Scientist: The target is a DUF1659 domain-containing protein from Bacillota: MAMENVKEKLALKLELDGGMVNGKQKILSKTFSQIKTTADDGNLHTAAKTIANLQQKSLLKVQKVETTTLINQ

The starting binder is a nanobody: QVQLVESGGGLVQAGGSLRLSCAASGRLSSDYDAGWFRQAPGKEREFVAVVFDSLGIPDYAHSVKGRFTISRDNAKNTVYLQMNSLKPEDTAVYYCAVLNMLSGGSAPLYWGQGTQVTVSS

Backbone model:
């Protein structure tokens, strides 16, 4: 009997530097849901850097969120 | 060498719609990403939309999000920009571009010659 793991969902989350507001750093969040579950981590990070640069903001954090279903035959 | 040819520009009234097309020729790898930029008179060229086809990620400038949609037809080697709810401030020359994923948002590899979009009130 073998485990079969199925990647159901993948999301990419970015935190961008929104600048100083009232003396505090503002963090802007962008989430891309429904990313192809076969996406490579290197390509995800490169896309995040490109998105931040195109939006003219500094990239502070990149996260990948996966949901995986564990199936036991 | 890759040539990019934009089409679909024109004059439209505010609130109207246009669909821009960008046909690519030459040695374009399916791994390259595509985007649209625009330049209004007296202003610098600005980002409009990008699609990372291999990842399924589109992104947009804040000023067009919700109104513009970028898409790509790999069989026809063509990138589209559907522009809805157009405003006079959308008036510009629109450029198609091919980006290298390794660029991290630096200069695109190839540019088209541009197509004029004019939105009248």

How does it sit?

Colleague: Every structure and verdict here comes from a prediction of the interface, not a measurement. Numbering is sequential along each chain.

The binder's CDR2 dominates. F52 rests on the target's helical A47, T50 and I51, L55 on A39, N43 and L44, and I57 on F32 and I35. Binder D59 forms a salt bridge with target K30 and a hydrogen bond to Q55, while binder F37, F47 and V50 gather around target L54.

Scientist: What does F52W/G104Y/G105T do to the binder?

Colleague: It ranks worse than the start, with no reliable pose. Tryptophan may fit F52's helical patch poorly, though replacing two flexible CDR3 glycines could also matter.

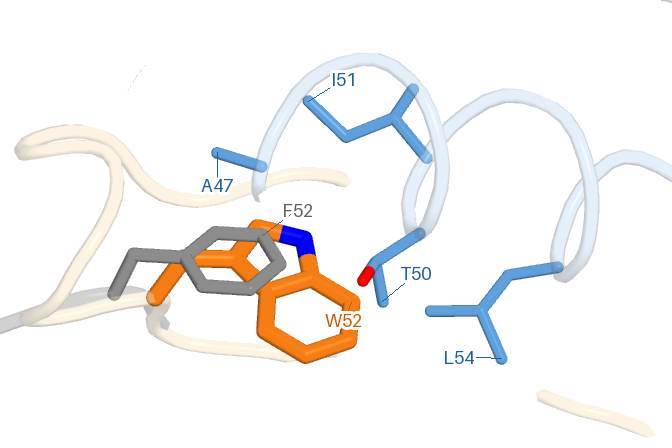
F52W overlaid on the earlier pose by target A47, T50 and I51, with the old side chain gray, the new orange and the target blue. Here and below, any dashes link polar atoms that lie close in one sampled model; a bond that most other predictions lack is treated as absent in the text.

Scientist: And D53V/L55Y/L102S?

Colleague: This scores below the start, and its placement is uncertain. D53 had a backbone hydrogen bond to target K36, and tyrosine may be too bulky for L55's place beside target A39 and L44.

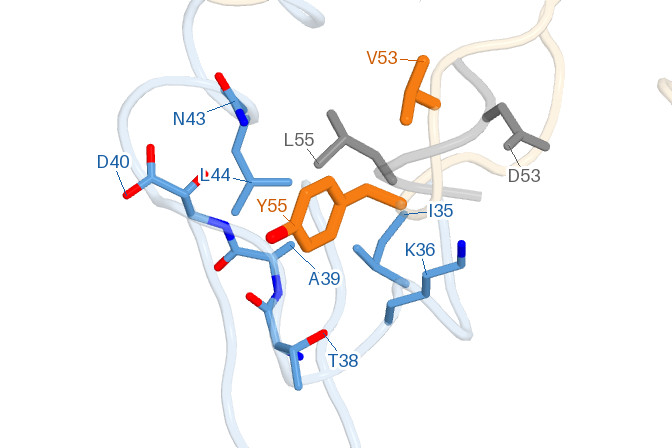
L55Y/D53V overlaid on the earlier pose near target K36, A39, N43 and L44.

Scientist: What about M101P/S103G?

Colleague: It ranks far higher and becomes the incumbent, the design that further mutations build on. M101 lay against target N43; now P101 grazes target T46, and G103 brushes T46 and T50. Such light contacts hardly explain the gain, but proline and glycine may favor a better CDR3 shape.

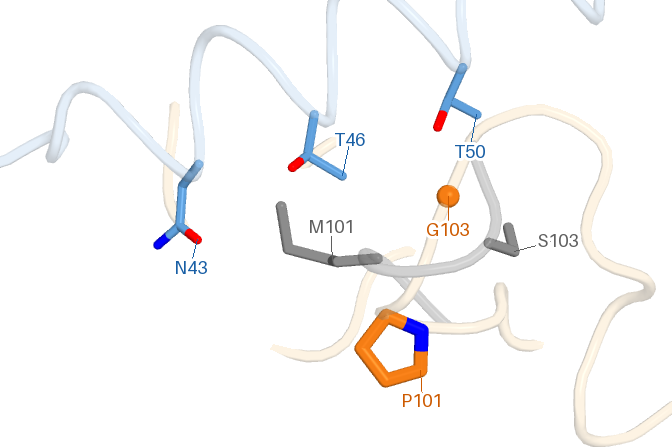
M101P/S103G beside target N43, T46 and T50.

Scientist: How does S54L/S106F fare?

Colleague: It scores below the incumbent. L54 reaches target A39, N43 and L44, and F106 covers T46, A47 and T50. But the binder shifts, losing its backbone hydrogen bonds to target K36 and F52's contact with A47, which may outweigh the added hydrophobic contact.

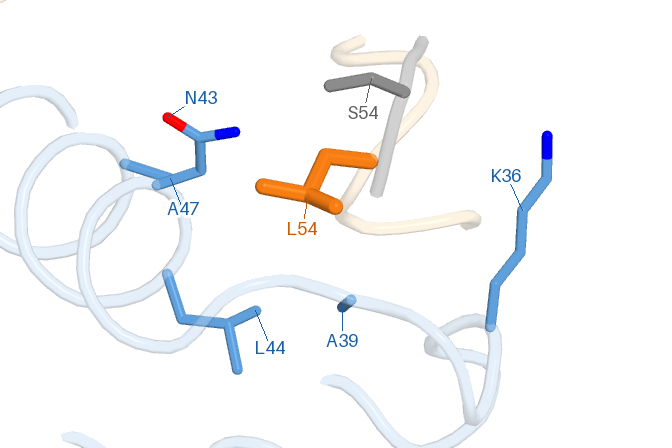
S54L among target K36, A39, N43 and L44.

Scientist: And F52M/G56F/D59N?

Colleague: That ranks far worse, without a dependable pose. Methionine removes the aromatic ring from the target helix, and asparagine lacks the charge that paired with target K30. Either could hurt, as could the bulk replacing G56.

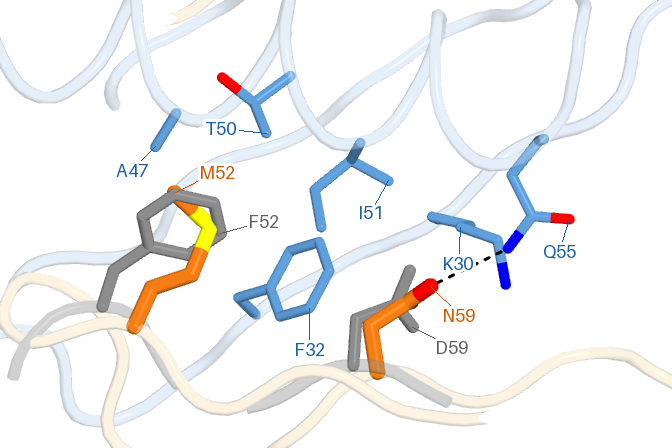
D59N/F52M with target K30, F32, I51 and Q55.

Scientist: What happens with F52I/I57D?

Colleague: The pair is predicted to be very harmful. No clear pose emerges, but besides losing the ring, it puts a charge where I57 met hydrophobic target F32 and I35, probably a costly place to shed water.

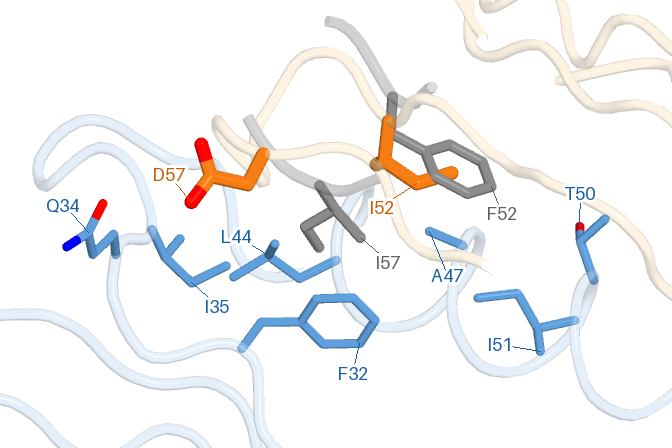
F52I/I57D near target F32, I35, A47 and I51.

Scientist: And F52G/D59W/P101T?

Colleague: It ranks far lower and cannot be placed reliably. It removes F52's side chain, the charge facing target K30 and the recently added proline, so the blame cannot be divided.

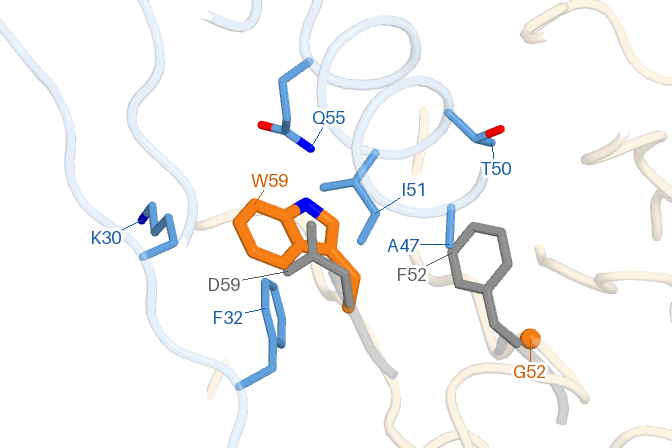
D59W/F52G with target K30, A47, I51 and Q55.

Scientist: What about L102S/G105I/L109A, all in CDR3?

Colleague: This scores far below the incumbent, with no trustworthy pose. L102 only skimmed target T46, G105 skimmed N53, and L109 had no steady partner. The contacts don't explain the drop; altered loop shape might.

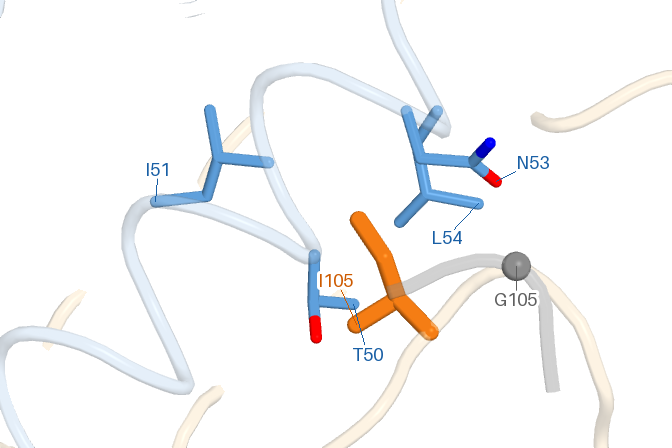
G105I overlaid on the earlier pose by target T50, N53 and L54.

Scientist: And D59S/L102S/G104D?

Colleague: It ranks far worse, and its position is unresolved. Serine cannot reproduce D59's salt bridge to target K30. G104 had a backbone hydrogen bond to target T50, whose geometry aspartate might disturb.

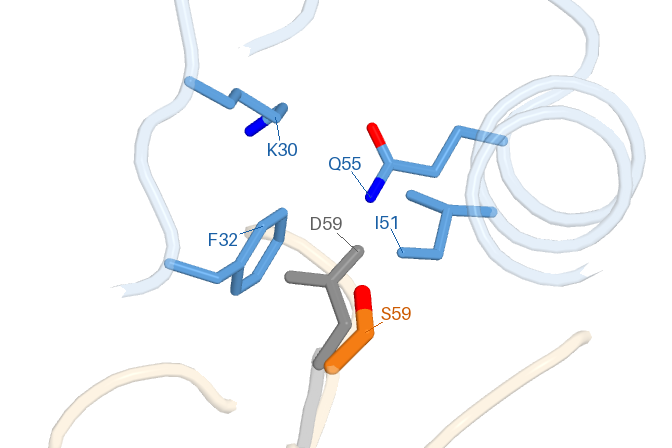
D59S beside target K30, F32, I51 and Q55.

Scientist: How does F52Y/L55E do?

Colleague: It is predicted to be very harmful, leaving no convincing pose. Both mutations add polarity to largely hydrophobic contacts, which probably suits them poorly: a hydroxyl near target I51, and a charge where leucine met A39 and L44.

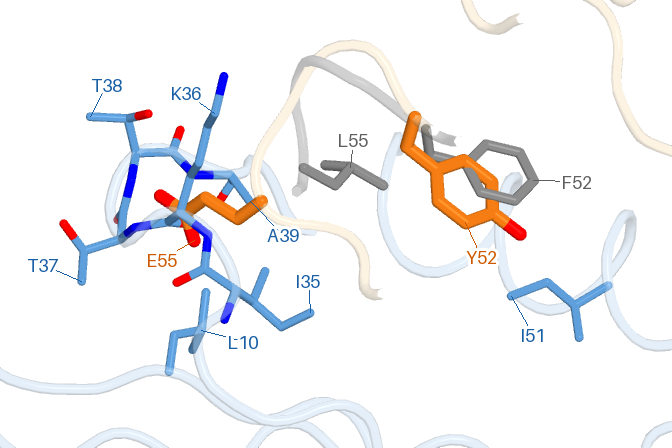
L55E/F52Y overlaid on the earlier pose near target I35, K36, A39 and I51.

Scientist: And G56D/I57Y/D59T?

Colleague: That design ranks far lower, with uncertain docking. Tyrosine may crowd target F32 and I35, and threonine gives up the charge pairing with K30. An acid at binder position 56 apparently does not compensate.

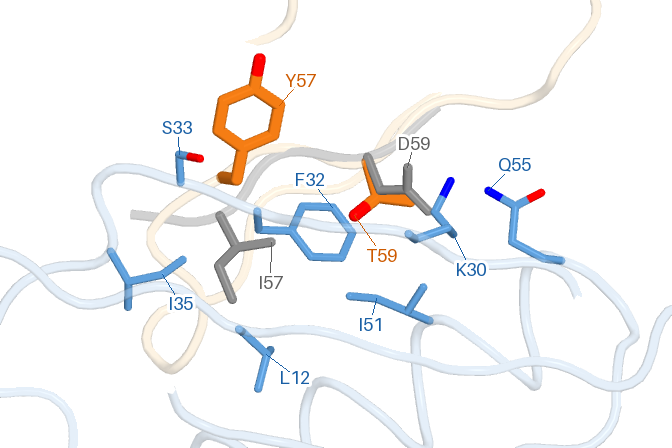
I57Y/D59T overlaid on the earlier pose by target K30, F32, I35 and Q55.

Scientist: What about D53P/A107V/L109A?

Colleague: It scores above the incumbent and replaces it. P53 keeps the backbone hydrogen bond to target K36, and binder S106 gains one to target T50. Neither V107 nor A109 makes steady contact. Proline may brace CDR2, though its share isn't isolated. L109A, earlier part of a losing design, is at least tolerated here.

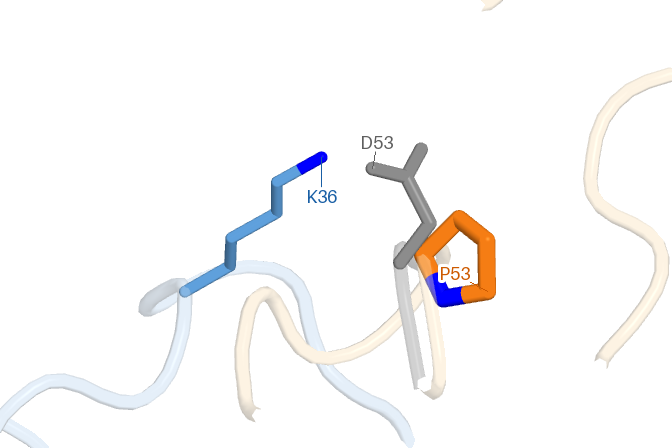
D53P beside target K36.

Scientist: How does S54L/S106F do on this background?

Colleague: Again it ranks worse. L54 only brushes target K36, A39 and N43, while F106 leans on T50 without the backbone hydrogen bond S106 made. Larger hydrophobic side chains seem a poor trade for these serines together.

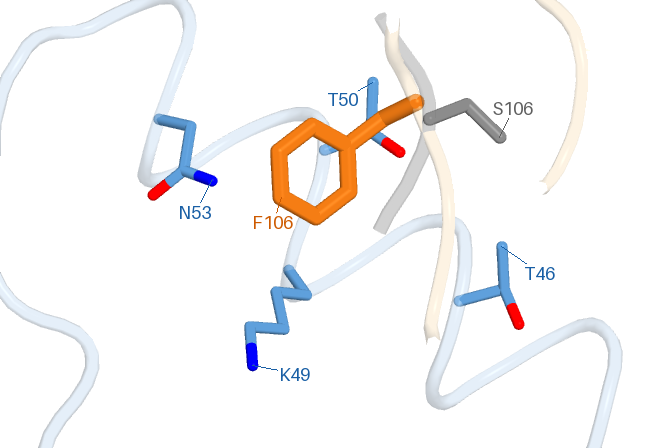
S106F near target T46, K49, T50 and N53.

Scientist: And F52V/L55F?

Colleague: This scores far below the incumbent and has no settled pose. Both positions stay hydrophobic, suggesting shape matters: valine may underfill the space by target I51, and phenylalanine may overfill that by L44.

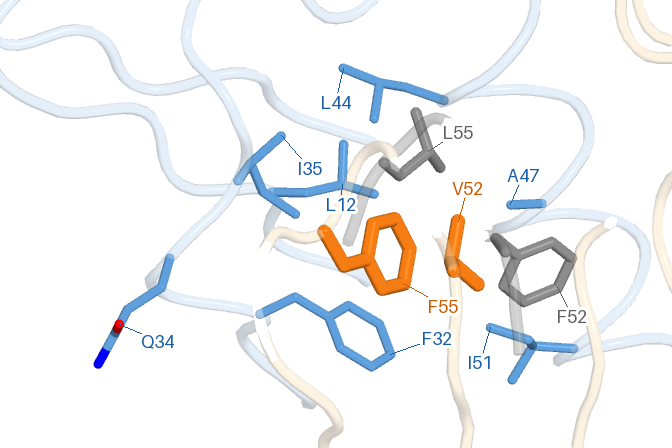
L55F/F52V among target I35, L44, A47 and I51.

Scientist: What comes of F52W/S54K/L99N?

Colleague: It ranks far lower. W52 reaches target F32 and I35, N99 meets T50, and K54 only grazes K36. The binder shifts, gaining a salt bridge from its E44 to target K57, but F47 and V50 leave target L54, and L55 leaves A39. The larger ring may be prying those contacts apart.

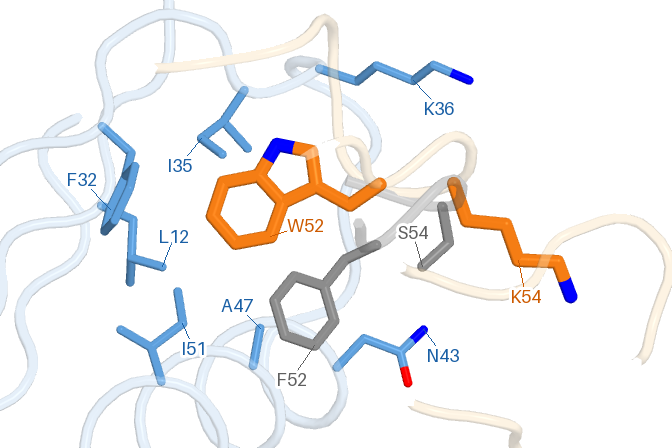
F52W/S54K with target F32, I35, K36 and I51.

Scientist: And P58T/N100E/G105R?

Colleague: These mutations are predicted to be helpful, and all are carried forward. Where G105 merely skimmed the helix, R105 lies along target K49, T50 and N53 and hydrogen-bonds to N53. Its long chain and polar tip seem suited to that polar surface. T58 still just grazes target F32 and E100 has no steady partner, so arginine is a plausible contributor, though untested alone.

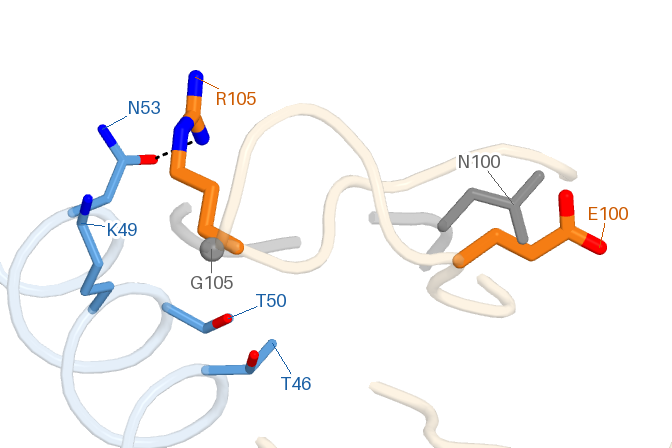
G105R/N100E with target T46, K49, T50 and N53.

Scientist: What about S54A/G104E/S106Q?

Colleague: It ranks about level, so the incumbent stays. E104 gains a salt bridge with target K49, Q106 keeps the backbone hydrogen bond to T50 but no longer rests against it, and A54 still brushes K36. The new charge pair may be worth little, or be offset.

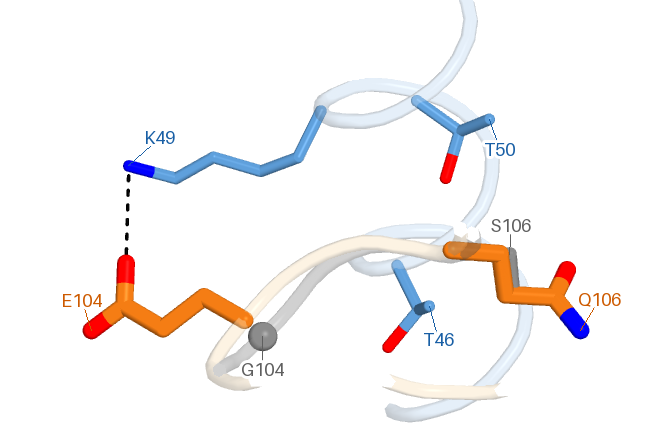
S106Q/G104E beside target T46, K49 and T50.

Scientist: And F52M/S54P/I57Y?

Colleague: That ranks far worse, with no credible placement. It alters the side chains covering target I51, F32 and I35, plausibly spoiling their fit, while another proline might distort CDR2.

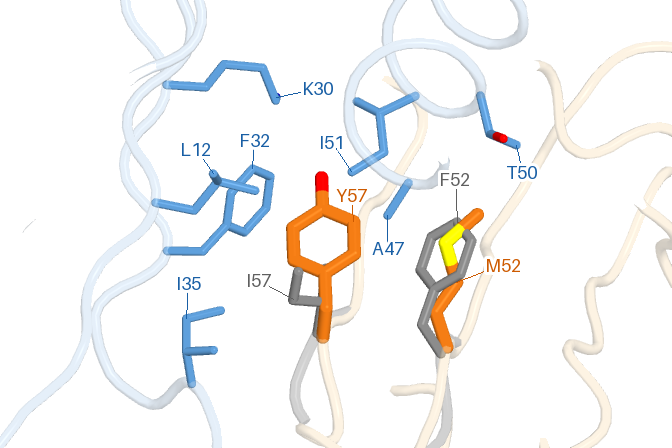
I57Y/F52M overlaid on the earlier pose near target F32, I35, A47 and I51.

Scientist: How does F52I/D59N/R105I fare?

Colleague: It scores far below the incumbent and lacks a reliable pose. The ring against target I51, the charge facing K30 and the side chain bonding to N53 all go, and each loss could contribute.

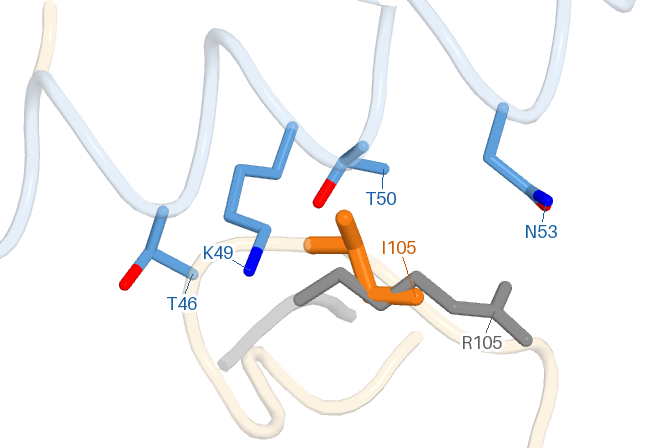
R105I overlaid on the earlier pose by target K49, T50 and N53.

Scientist: Which design is best overall?

Colleague: The one carrying D53P/P58T/N100E/M101P/S103G/G105R/A107V/L109A. It ranks far better than the start, with a confidently predicted interface.

Its sequence is: QVQLVESGGGLVQAGGSLRLSCAASGRLSSDYDAGWFRQAPGKEREFVAVVFPSLGITDYAHSVKGRFTISRDNAKNTVYLQMNSLKPEDTAVYYCAVLEPLGGRSVPAYWGQGTQVTVSS

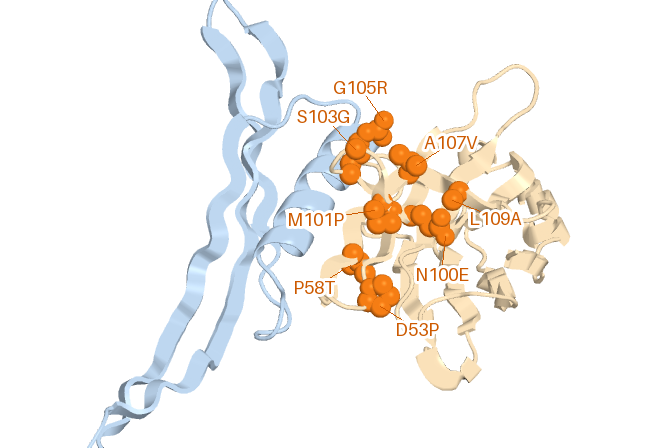
The final complex, target pale blue and binder pale orange, with side chains that differ from the start as orange spheres.

Scientist: What does this target want from a binder?

Colleague: The predictions favor a closely fitted hydrophobic CDR2: phenylalanine at 52 against target A47, T50 and I51, leucine at 55 by A39 and L44, and isoleucine at 57 on F32 and I35. Around these, the best design keeps aspartate at 59 for target K30 and Q55, backbone hydrogen bonds to target K36, and its own F37, F47 and V50 around target L54. The favored combinations add prolines at 53 and 101, glycine at 103, and a long, hydrogen-bonding arginine at 105.

They disfavor designs that resize or add polarity to 52, 55 or 57, remove the charge at 59, or put bulky hydrophobic residues at both 54 and 106. Designs containing L102S or isoleucine at 105 also rank lower. Since the mutations come in groups, each preference is an inference, but added contacts do not appear to pay when they displace the existing fit.